# Side-chain replacements in a nanobody directed at a HicB family antitoxin

The target was a type II toxin-antitoxin system HicB family antitoxin from *Campylobacter cuniculorum*.

Target sequence: MKKGQKYYTSLPYKMIVQKIEKSKYNEEEFVAFYKEYPKITGIGKSEVKAITELKKAFKEFIEQCLKNNVEIKEPILKEKKVKVMILMRQNTLKRIGEKVSNRSKFLDLAANYILDRGINLETD

Starting nanobody, numbered sequentially along the chain: QVQLQESGGGLVQPGGSLRLSCAASGSLFKFYTLGWYRQPPGKQREWVATINSNGRTKYADSVKGRFAISRDNAKNTVYLQMNDLKPEDTAVYYCNADLGHDESWGQGTQVTVSS

The predicted pose of the binder on its target:
Amino acid sequence: MKKGQKYYTSLPYKMIVQKIEKSKYNEEEFVAFYKEYPKITGIGKSEVKAITELKKAFKEFIEQCLKNNVEIKEPILKEKKVKVMILMRQNTLKRIGEKVSNRSKFLDLAANYILDRGINLETD
Amino acid sequence: QVQLQESGGGLVQPGGSLRLSCAASGSLFKFYTLGWYRQPPGKQREWVATINSNGRTKYADSVKGRFAISRDNAKNTVYLQMNDLKPEDTAVYYCNADLGHDESWGQGTQVTVSS
Repeated sequence: MKKGQKYYTSLPYKMIVQKIEKSKYNEEEFVAFYKEYPKITGIGKSEVKAITELKKAFKEFIEQCLKNNVEIKEPILKEKKVKVMILMRQNTLKRIGEKVSNRSKFLDLAANYILDRGINLETD
Repeated sequence: QVQLQESGGGLVQPGGSLRLSCAASGSLFKFYTLGWYRQPPGKQREWVATINSNGRTKYADSVKGRFAISRDNAKNTVYLQMNDLKPEDTAVYYCNADLGHDESWGQGTQVTVSS
């Protein structure tokens, strides 16, 4: 099922709102942008206006990406860690412990290294 | 992914003017921050000018007041008007389109300022 406009606009992109300093002849302005797409901005004379303009621009951006089949980057969410029980050879655990103090972290990094590179460790 | 093609480079005398153009592919042009960079002979690529999606511009100190960046979203084109050219402006000029995590570069166009 293809992800649509409502899916992307509901994702927890991290919004940043900043005051823009201008010359003494200009009024105070604000810029809003999402951390994941810092070049898509909303600008206004208040934080609310800048945020409103950002949401409009981002909605239009999502629409164009979907129309043209352009991949939309999703925000990086903190991954939930779960406890699992595994069986390992005692010597393997000893060797890991000689290298690192955090065995769970080591195993997670090693597994992702293999998965990310598509390394086949099993024989049929 | 946007593809970029620069044009308008050439040989010009000191004090002369030149206008660079960069044509972009795709319907996402209006969302990109567009820029011009240059690589002088034997030197690393350096930033020249930027225009964001809201039309706001910034310039390197070395070109401020002499160069003007602009964009035409209807034509998917970014321009660099270069006035009062100096020998130190001699470089290959590159067009850049940046969406934060997606960045594209053109092949470059040669600008030579010489008597």

Every structure and binding outcome described here came from computation, and none from measurement.

## CDR3 at the target's Lys39

The first candidate changed the nanobody's Asp98 to Ser and was predicted to be a severely impaired binder. In the starting sequence, which served as the working design, this CDR3 aspartate lay against Lys39 in a target loop and formed a salt bridge with it. Serine is shorter and uncharged, and with it the complex could not be modelled reliably.

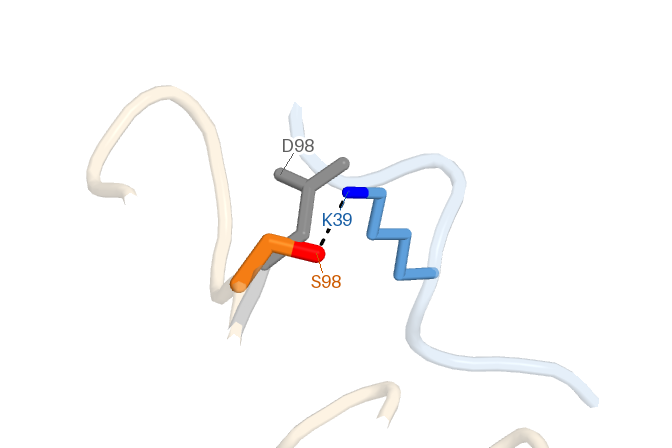
Asp98 to Ser beside the target's Lys39, with the old side chain in gray, the new one in orange and target residues in blue. In every panel, a dashed line is a polar contact in that particular model; the text goes by what most predictions agree on, which may be fewer bonds.

For Asp98 to Gly, the result was a large loss of predicted binding relative to the working design. Glycine left no side chain to meet the target's Lys39, and again no dependable binding arrangement emerged. Aspartate was retained.

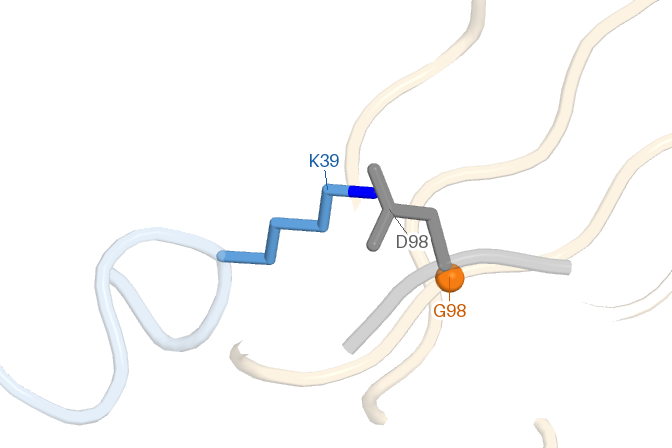
Asp98 to Gly, shown with the target's Lys39.

## CDR2 near the target's Thr41 and Ile43

Changing the nanobody's Asn54 to Val appeared inconsequential for predicted binding and was not adopted. Asparagine had hydrogen-bonded to the target's Thr41 and rested on Ile43, in the adjoining strand. Valine, whose side chain cannot form hydrogen bonds, only grazed both, which suggested that the asparagine's contacts had contributed little.

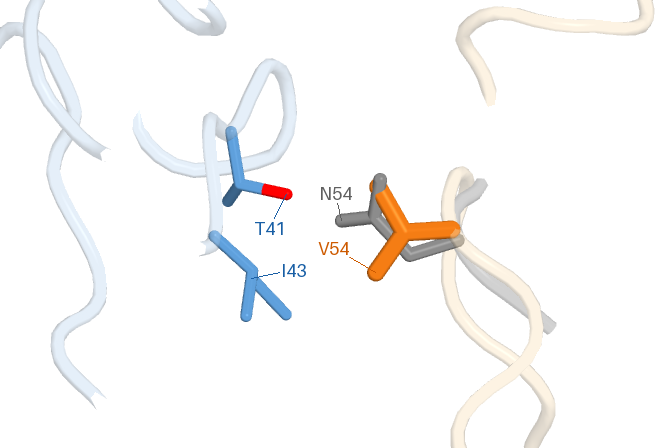
Asn54 to Val, with the target's Thr41 and Ile43.

With the neighbouring Ser53 changed to Glu, the modelled interface was far worse than that of the working design. Serine had only brushed the target's Lys39 and Thr41, and the glutamate candidate found no convincing placement. With so little contact to lose, the difficulty probably lay in accommodating glutamate itself.

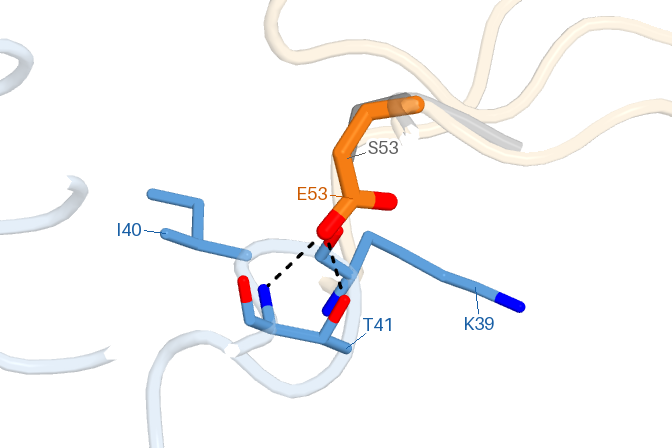
Ser53 to Glu, with the target's Lys39, Ile40 and Thr41.

## The target helix and the loop around Lys39

The predicted affinity conferred by Phe31 to Glu trailed that of the working design by a wide margin. This CDR1 ring had lain across Glu60, Phe61 and Gln64 of a target helix, and without it the binding geometry became uncertain. Glutamate presumably both removed hydrophobic contact and brought a like charge close to the target's Glu60.

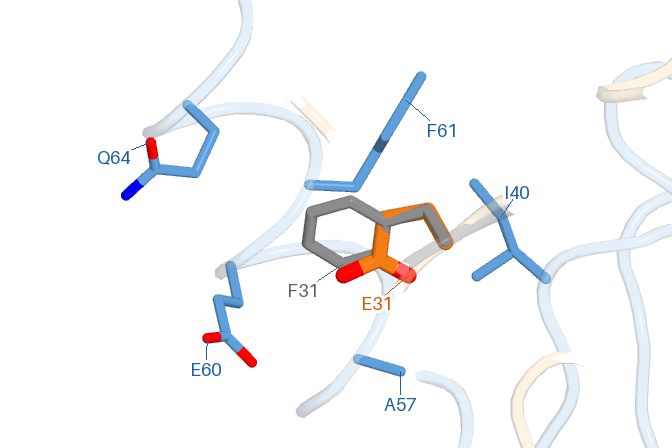
Phe31 to Glu, laid onto the earlier design's pose, with the target's Glu60, Phe61 and Gln64.

In terms of predicted binding, Asp98 to Glu in CDR3 was a long step backward. Glutamate kept the charge that had paired with the target's Lys39, yet it gave no trustworthy complex. Charge alone was therefore insufficient, and the shorter reach of aspartate seemed to matter.

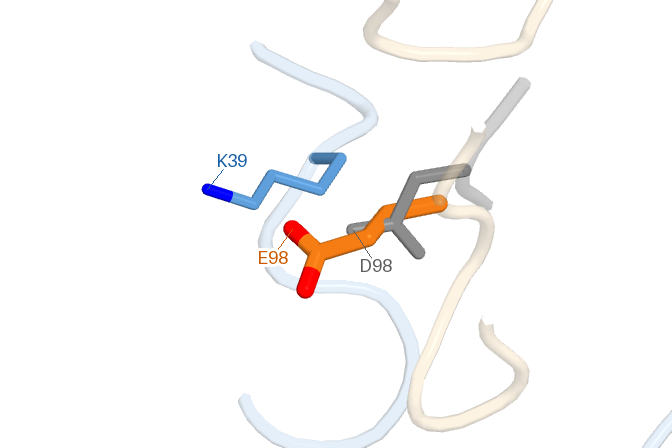
Asp98 to Glu, shown with the target's Lys39.

The candidate carrying Leu28 to Ile in CDR1 was modelled as an equivalent binder, and leucine stayed. Leucine had nestled among the target's Phe61, Gln64, Cys65 and Val70, whereas isoleucine, which branches closer to the backbone, met them only lightly. A hydrophobic side chain of the same size apparently sufficed despite the looser fit.

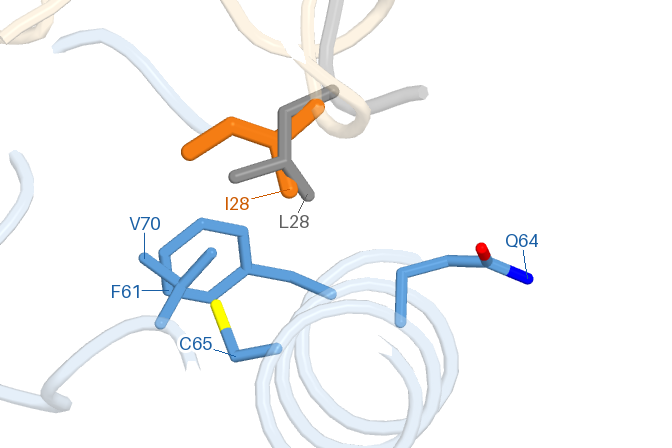
Leu28 to Ile, with the target's Phe61, Gln64, Cys65 and Val70.

## The target segment from Pro38 to Ile43

For Ser53 to Asp in CDR2, the computed result was parity with the working design, which kept serine. Where serine had made only glancing contact, aspartate hydrogen-bonded to both the backbone and the side chain of the target's Thr41. The cost of stripping water from a carboxylate may have offset these bonds. Negative charge alone evidently did not account for the earlier glutamate result.

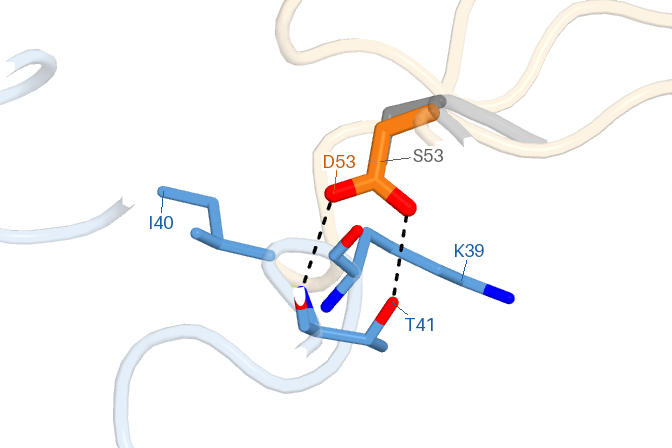
Ser53 to Asp, with the target's Lys39, Ile40 and Thr41.

Gly100 to Ala in CDR3 appeared detrimental to predicted binding. Glycine had scarcely met the target's Pro38 and Lys39, but one added methyl group left the nanobody without a well-defined position. The loop may have needed the small size or backbone freedom of glycine.

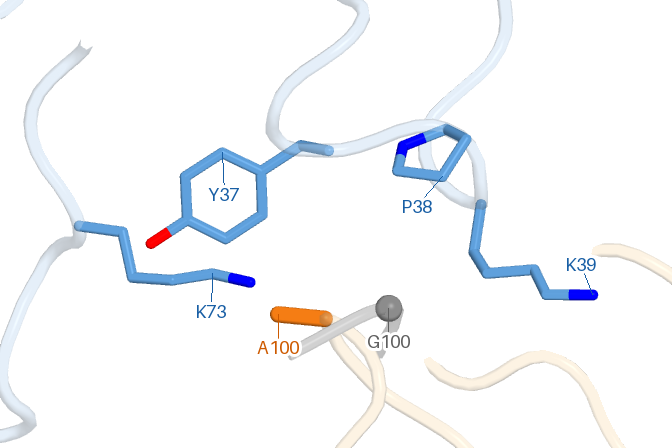
Gly100 to Ala, with the target's Tyr37, Pro38, Lys39 and Lys73.

With Asn54 changed to His in CDR2, the modelled interface was better than that of the working design. Histidine preserved the hydrogen bond to the target's Thr41 and the contact with Ile43, while also bonding to the Thr41 backbone and lying against that residue. Its flat, polar ring probably combined surface coverage with hydrogen bonding as neither asparagine nor valine could. This candidate became the working design.

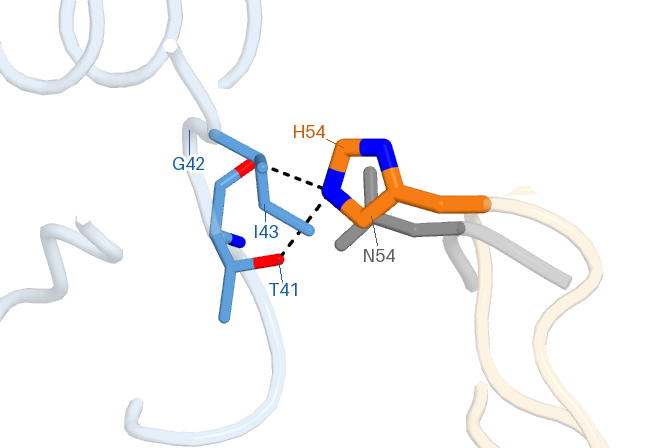
Asn54 to His, with the target's Thr41, Gly42 and Ile43.

## CDR1 against the target helix

The predicted affinity conferred by Leu28 to Ile, now alongside His54, roughly equalled that of the working design. Of leucine's partners on the target, isoleucine kept firm contact only with Gln64, while the nanobody's Ser27 settled against the target's Asn68. The two effects may have balanced, and the replacement was set aside.

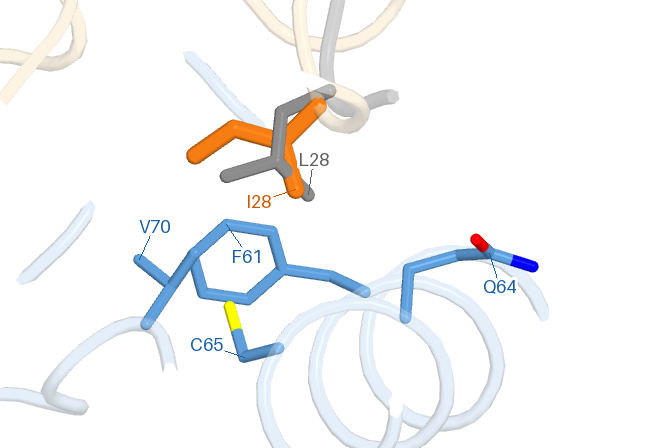
Leu28 to Ile, shown with the target's Phe61, Gln64, Cys65 and Val70.

## CDR3 around the target's Tyr37, Lys39 and Lys73

In terms of predicted binding, the nanobody's His101 to Asn was an improvement, and it joined His54 in the working design. Like histidine, asparagine rested on the target's Tyr37 and Lys73, but it added a hydrogen bond to the backbone of the target's Glu36. The nanobody's Leu99 also gained a backbone-to-backbone hydrogen bond with the target's Lys39. The smaller amide may have let CDR3 seat more closely along this loop.

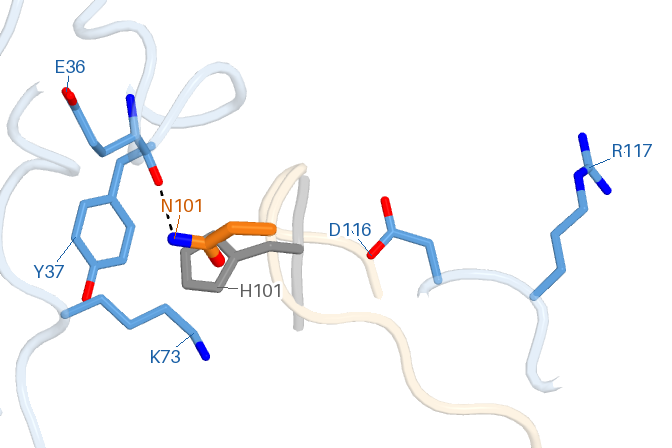
His101 to Asn, with the target's Glu36, Tyr37 and Lys73.

The candidate with Gly100 changed to Ser was predicted to be an impaired binder. Unlike glycine, serine leaned on the target's Tyr37 and hydrogen-bonded to Lys73 through both backbone and side chain. However, the nanobody's Asn101 lost its hold on the target's Glu36, Tyr37 and Lys73. As with alanine, a side chain here seemed to disturb the loop, so glycine remained.

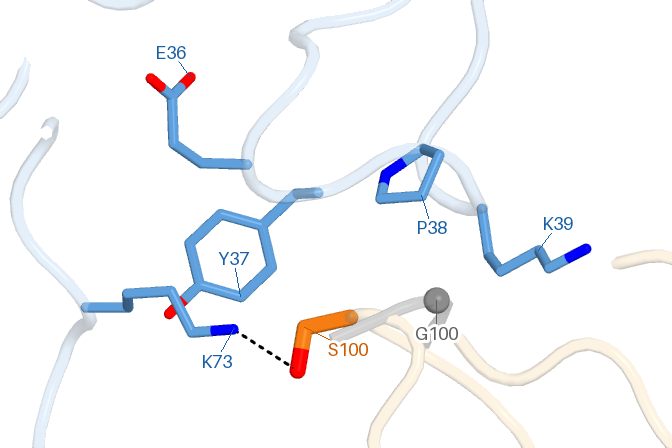
Gly100 to Ser, with the target's Glu36, Tyr37, Pro38, Lys39 and Lys73.

For the nanobody's Asp98 to Gln, the result was a steep fall in predicted binding. In this working design aspartate still lay against the target's Lys39, although the salt bridge was no longer evident. The longer, neutral glutamine gave no reliable complex, hinting that aspartate did more than pair charges.

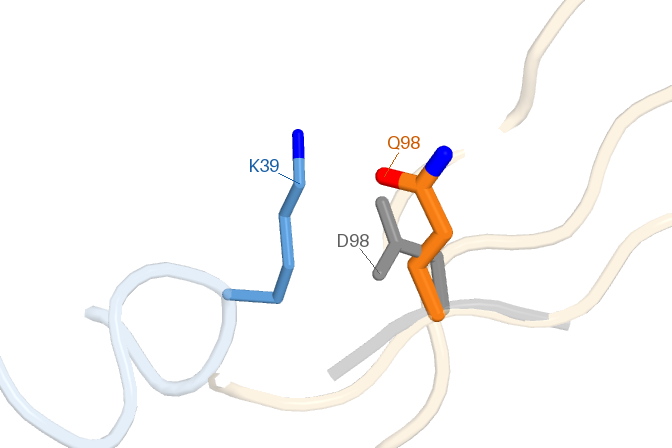
Asp98 to Gln, laid onto the earlier design's pose, with the target's Lys39.

Asp98 to Leu appeared strongly detrimental to predicted binding. Leucine resembles aspartate in outline and might have lain along the target's Lys39, but its placement remained unresolved. Together, the replacements at this position suggested a need for a short carboxylate, perhaps partly to shape CDR3, although the contacts did not establish this.

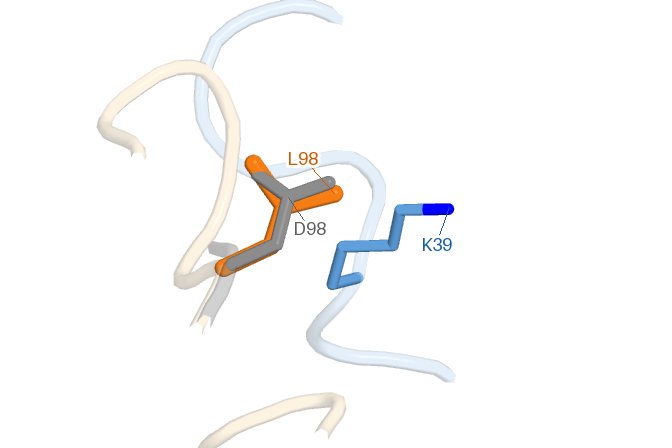
Asp98 to Leu, laid onto the earlier design's pose, with the target's Lys39.

## CDR2 at the target's Ile40 and Thr41

With the nanobody's Ser53 changed to Arg, the modelled interface surpassed that of the working design, and the replacement was carried forward with His54 and Asn101. Serine had only skimmed the target's Lys39, whereas arginine lay against Ile40 and hydrogen-bonded to the backbone of Thr41. Aspartate had also bonded to that backbone without benefit, so the added contact with Ile40 or the positive charge may have made the difference. Length alone could not explain it, given the result with glutamate.

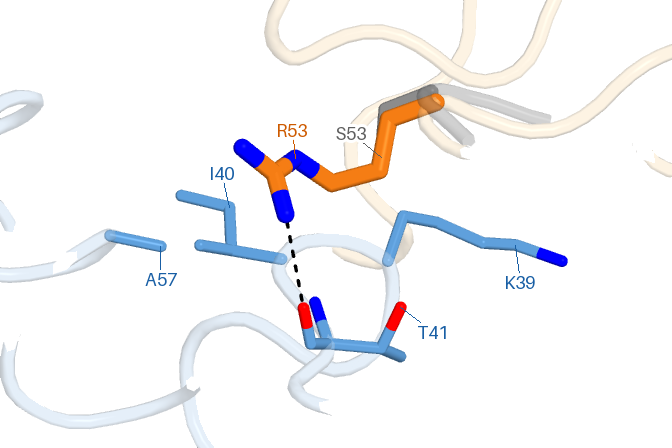
Ser53 to Arg, with the target's Lys39, Ile40, Thr41 and Ala57.

## CDR1 at the helix and CDR3 near the target's Lys73

The predicted affinity conferred by Lys30 to Arg in CDR1 about matched that of the working design, and lysine was kept. Lysine had rested on the target's Glu60 and formed a salt bridge with it, while arginine only brushed Glu60 and Gln64. Either the bridge contributed little or a nearby positive charge was enough.

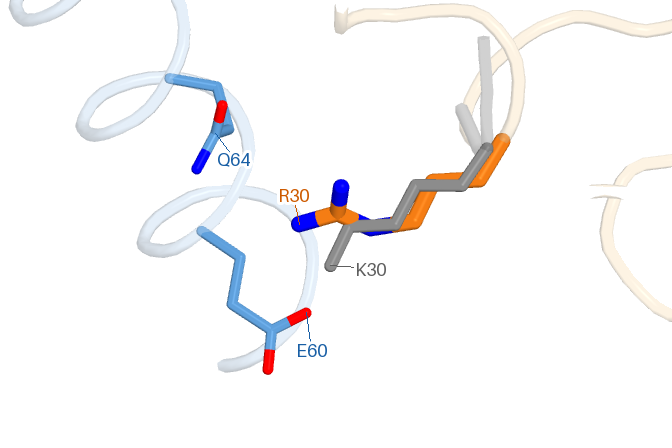
Lys30 to Arg, with the target's Glu60 and Gln64.

In terms of predicted binding, Leu28 to Ile in the Arg53 background was neither a gain nor a loss. Isoleucine held only Phe61 among leucine's target partners. The nanobody's Ser27 again settled against the target's Asn68, and its His54 no longer lay against the target's Thr41. These shifts had no clear net effect, and leucine stayed.

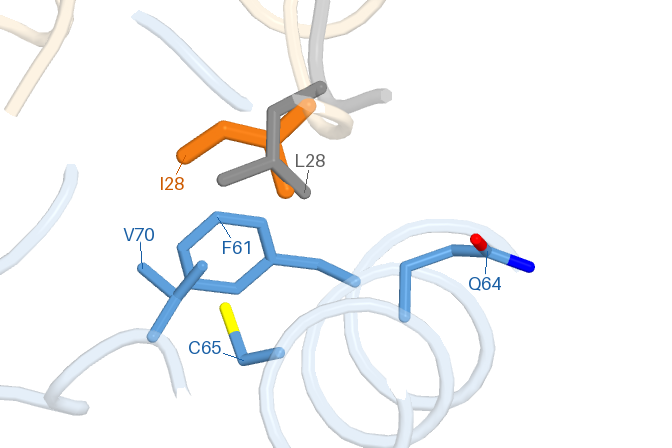
Leu28 to Ile, beside the target's Phe61, Gln64, Cys65 and Val70.

The candidate carrying Asp102 to Glu in CDR3 was computed to be an equivalent binder and was not taken up. Aspartate had no consistent contact with the target, and the longer glutamate only just reached the target's Lys73, probably too loosely to matter.

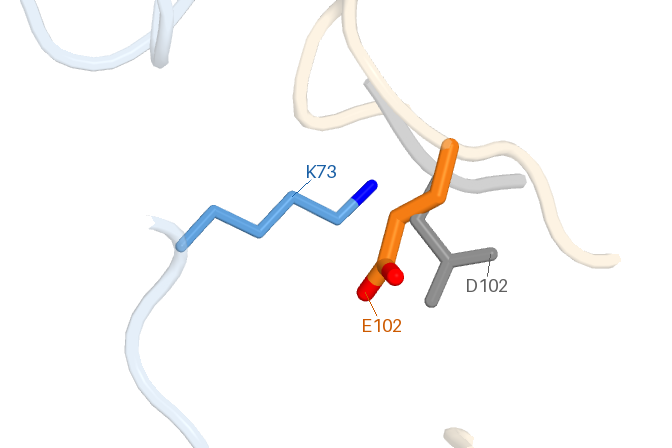
Asp102 to Glu, shown with the target's Lys73.

## The resulting design and the target's preferences

The best design combined Ser53 to Arg, Asn54 to His and His101 to Asn. It was predicted to bind far better than the starting nanobody, although confidence in its modelled interface was only moderate.

Its sequence was: QVQLQESGGGLVQPGGSLRLSCAASGSLFKFYTLGWYRQPPGKQREWVATINRHGRTKYADSVKGRFAISRDNAKNTVYLQMNDLKPEDTAVYYCNADLGNDESWGQGTQVTVSS

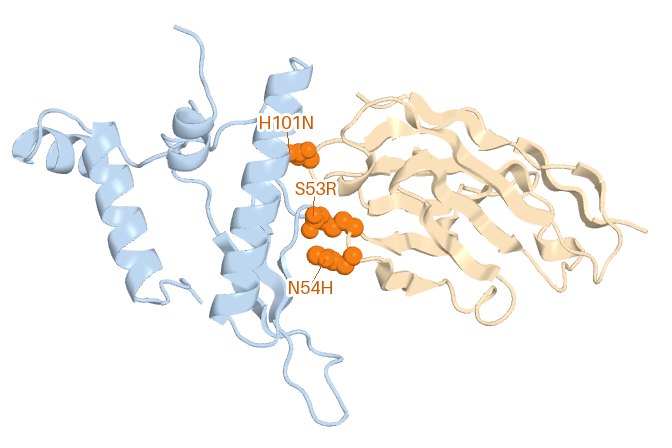
The whole final complex, with the target in pale blue, the nanobody in pale orange and the side chains that differ from the start as orange spheres.

Along the target's stretch from Glu36 to Ile43, the predictions favored side chains that both covered the surface and hydrogen-bonded to the backbone. In the nanobody these were a long, basic arginine at 53, a polar ring at 54 and a compact amide at 101. On the target helix, they favored keeping the aromatic Phe31 and a hydrophobic residue at 28, with either lysine or arginine at 30. The nanobody's Ser27, Thr33, Arg56 and Leu99 also contributed contacts, including a salt bridge from Arg56 to the target's Glu29, but were never varied.

The predictions most consistently favored preserving the nanobody's Asp98 against the target's Lys39, with Gly100 close by. They argued against glutamate at 31 or 53, against every alternative tried at 98, and against even a small side chain at 100, where new contacts could come at the expense of a neighbour's.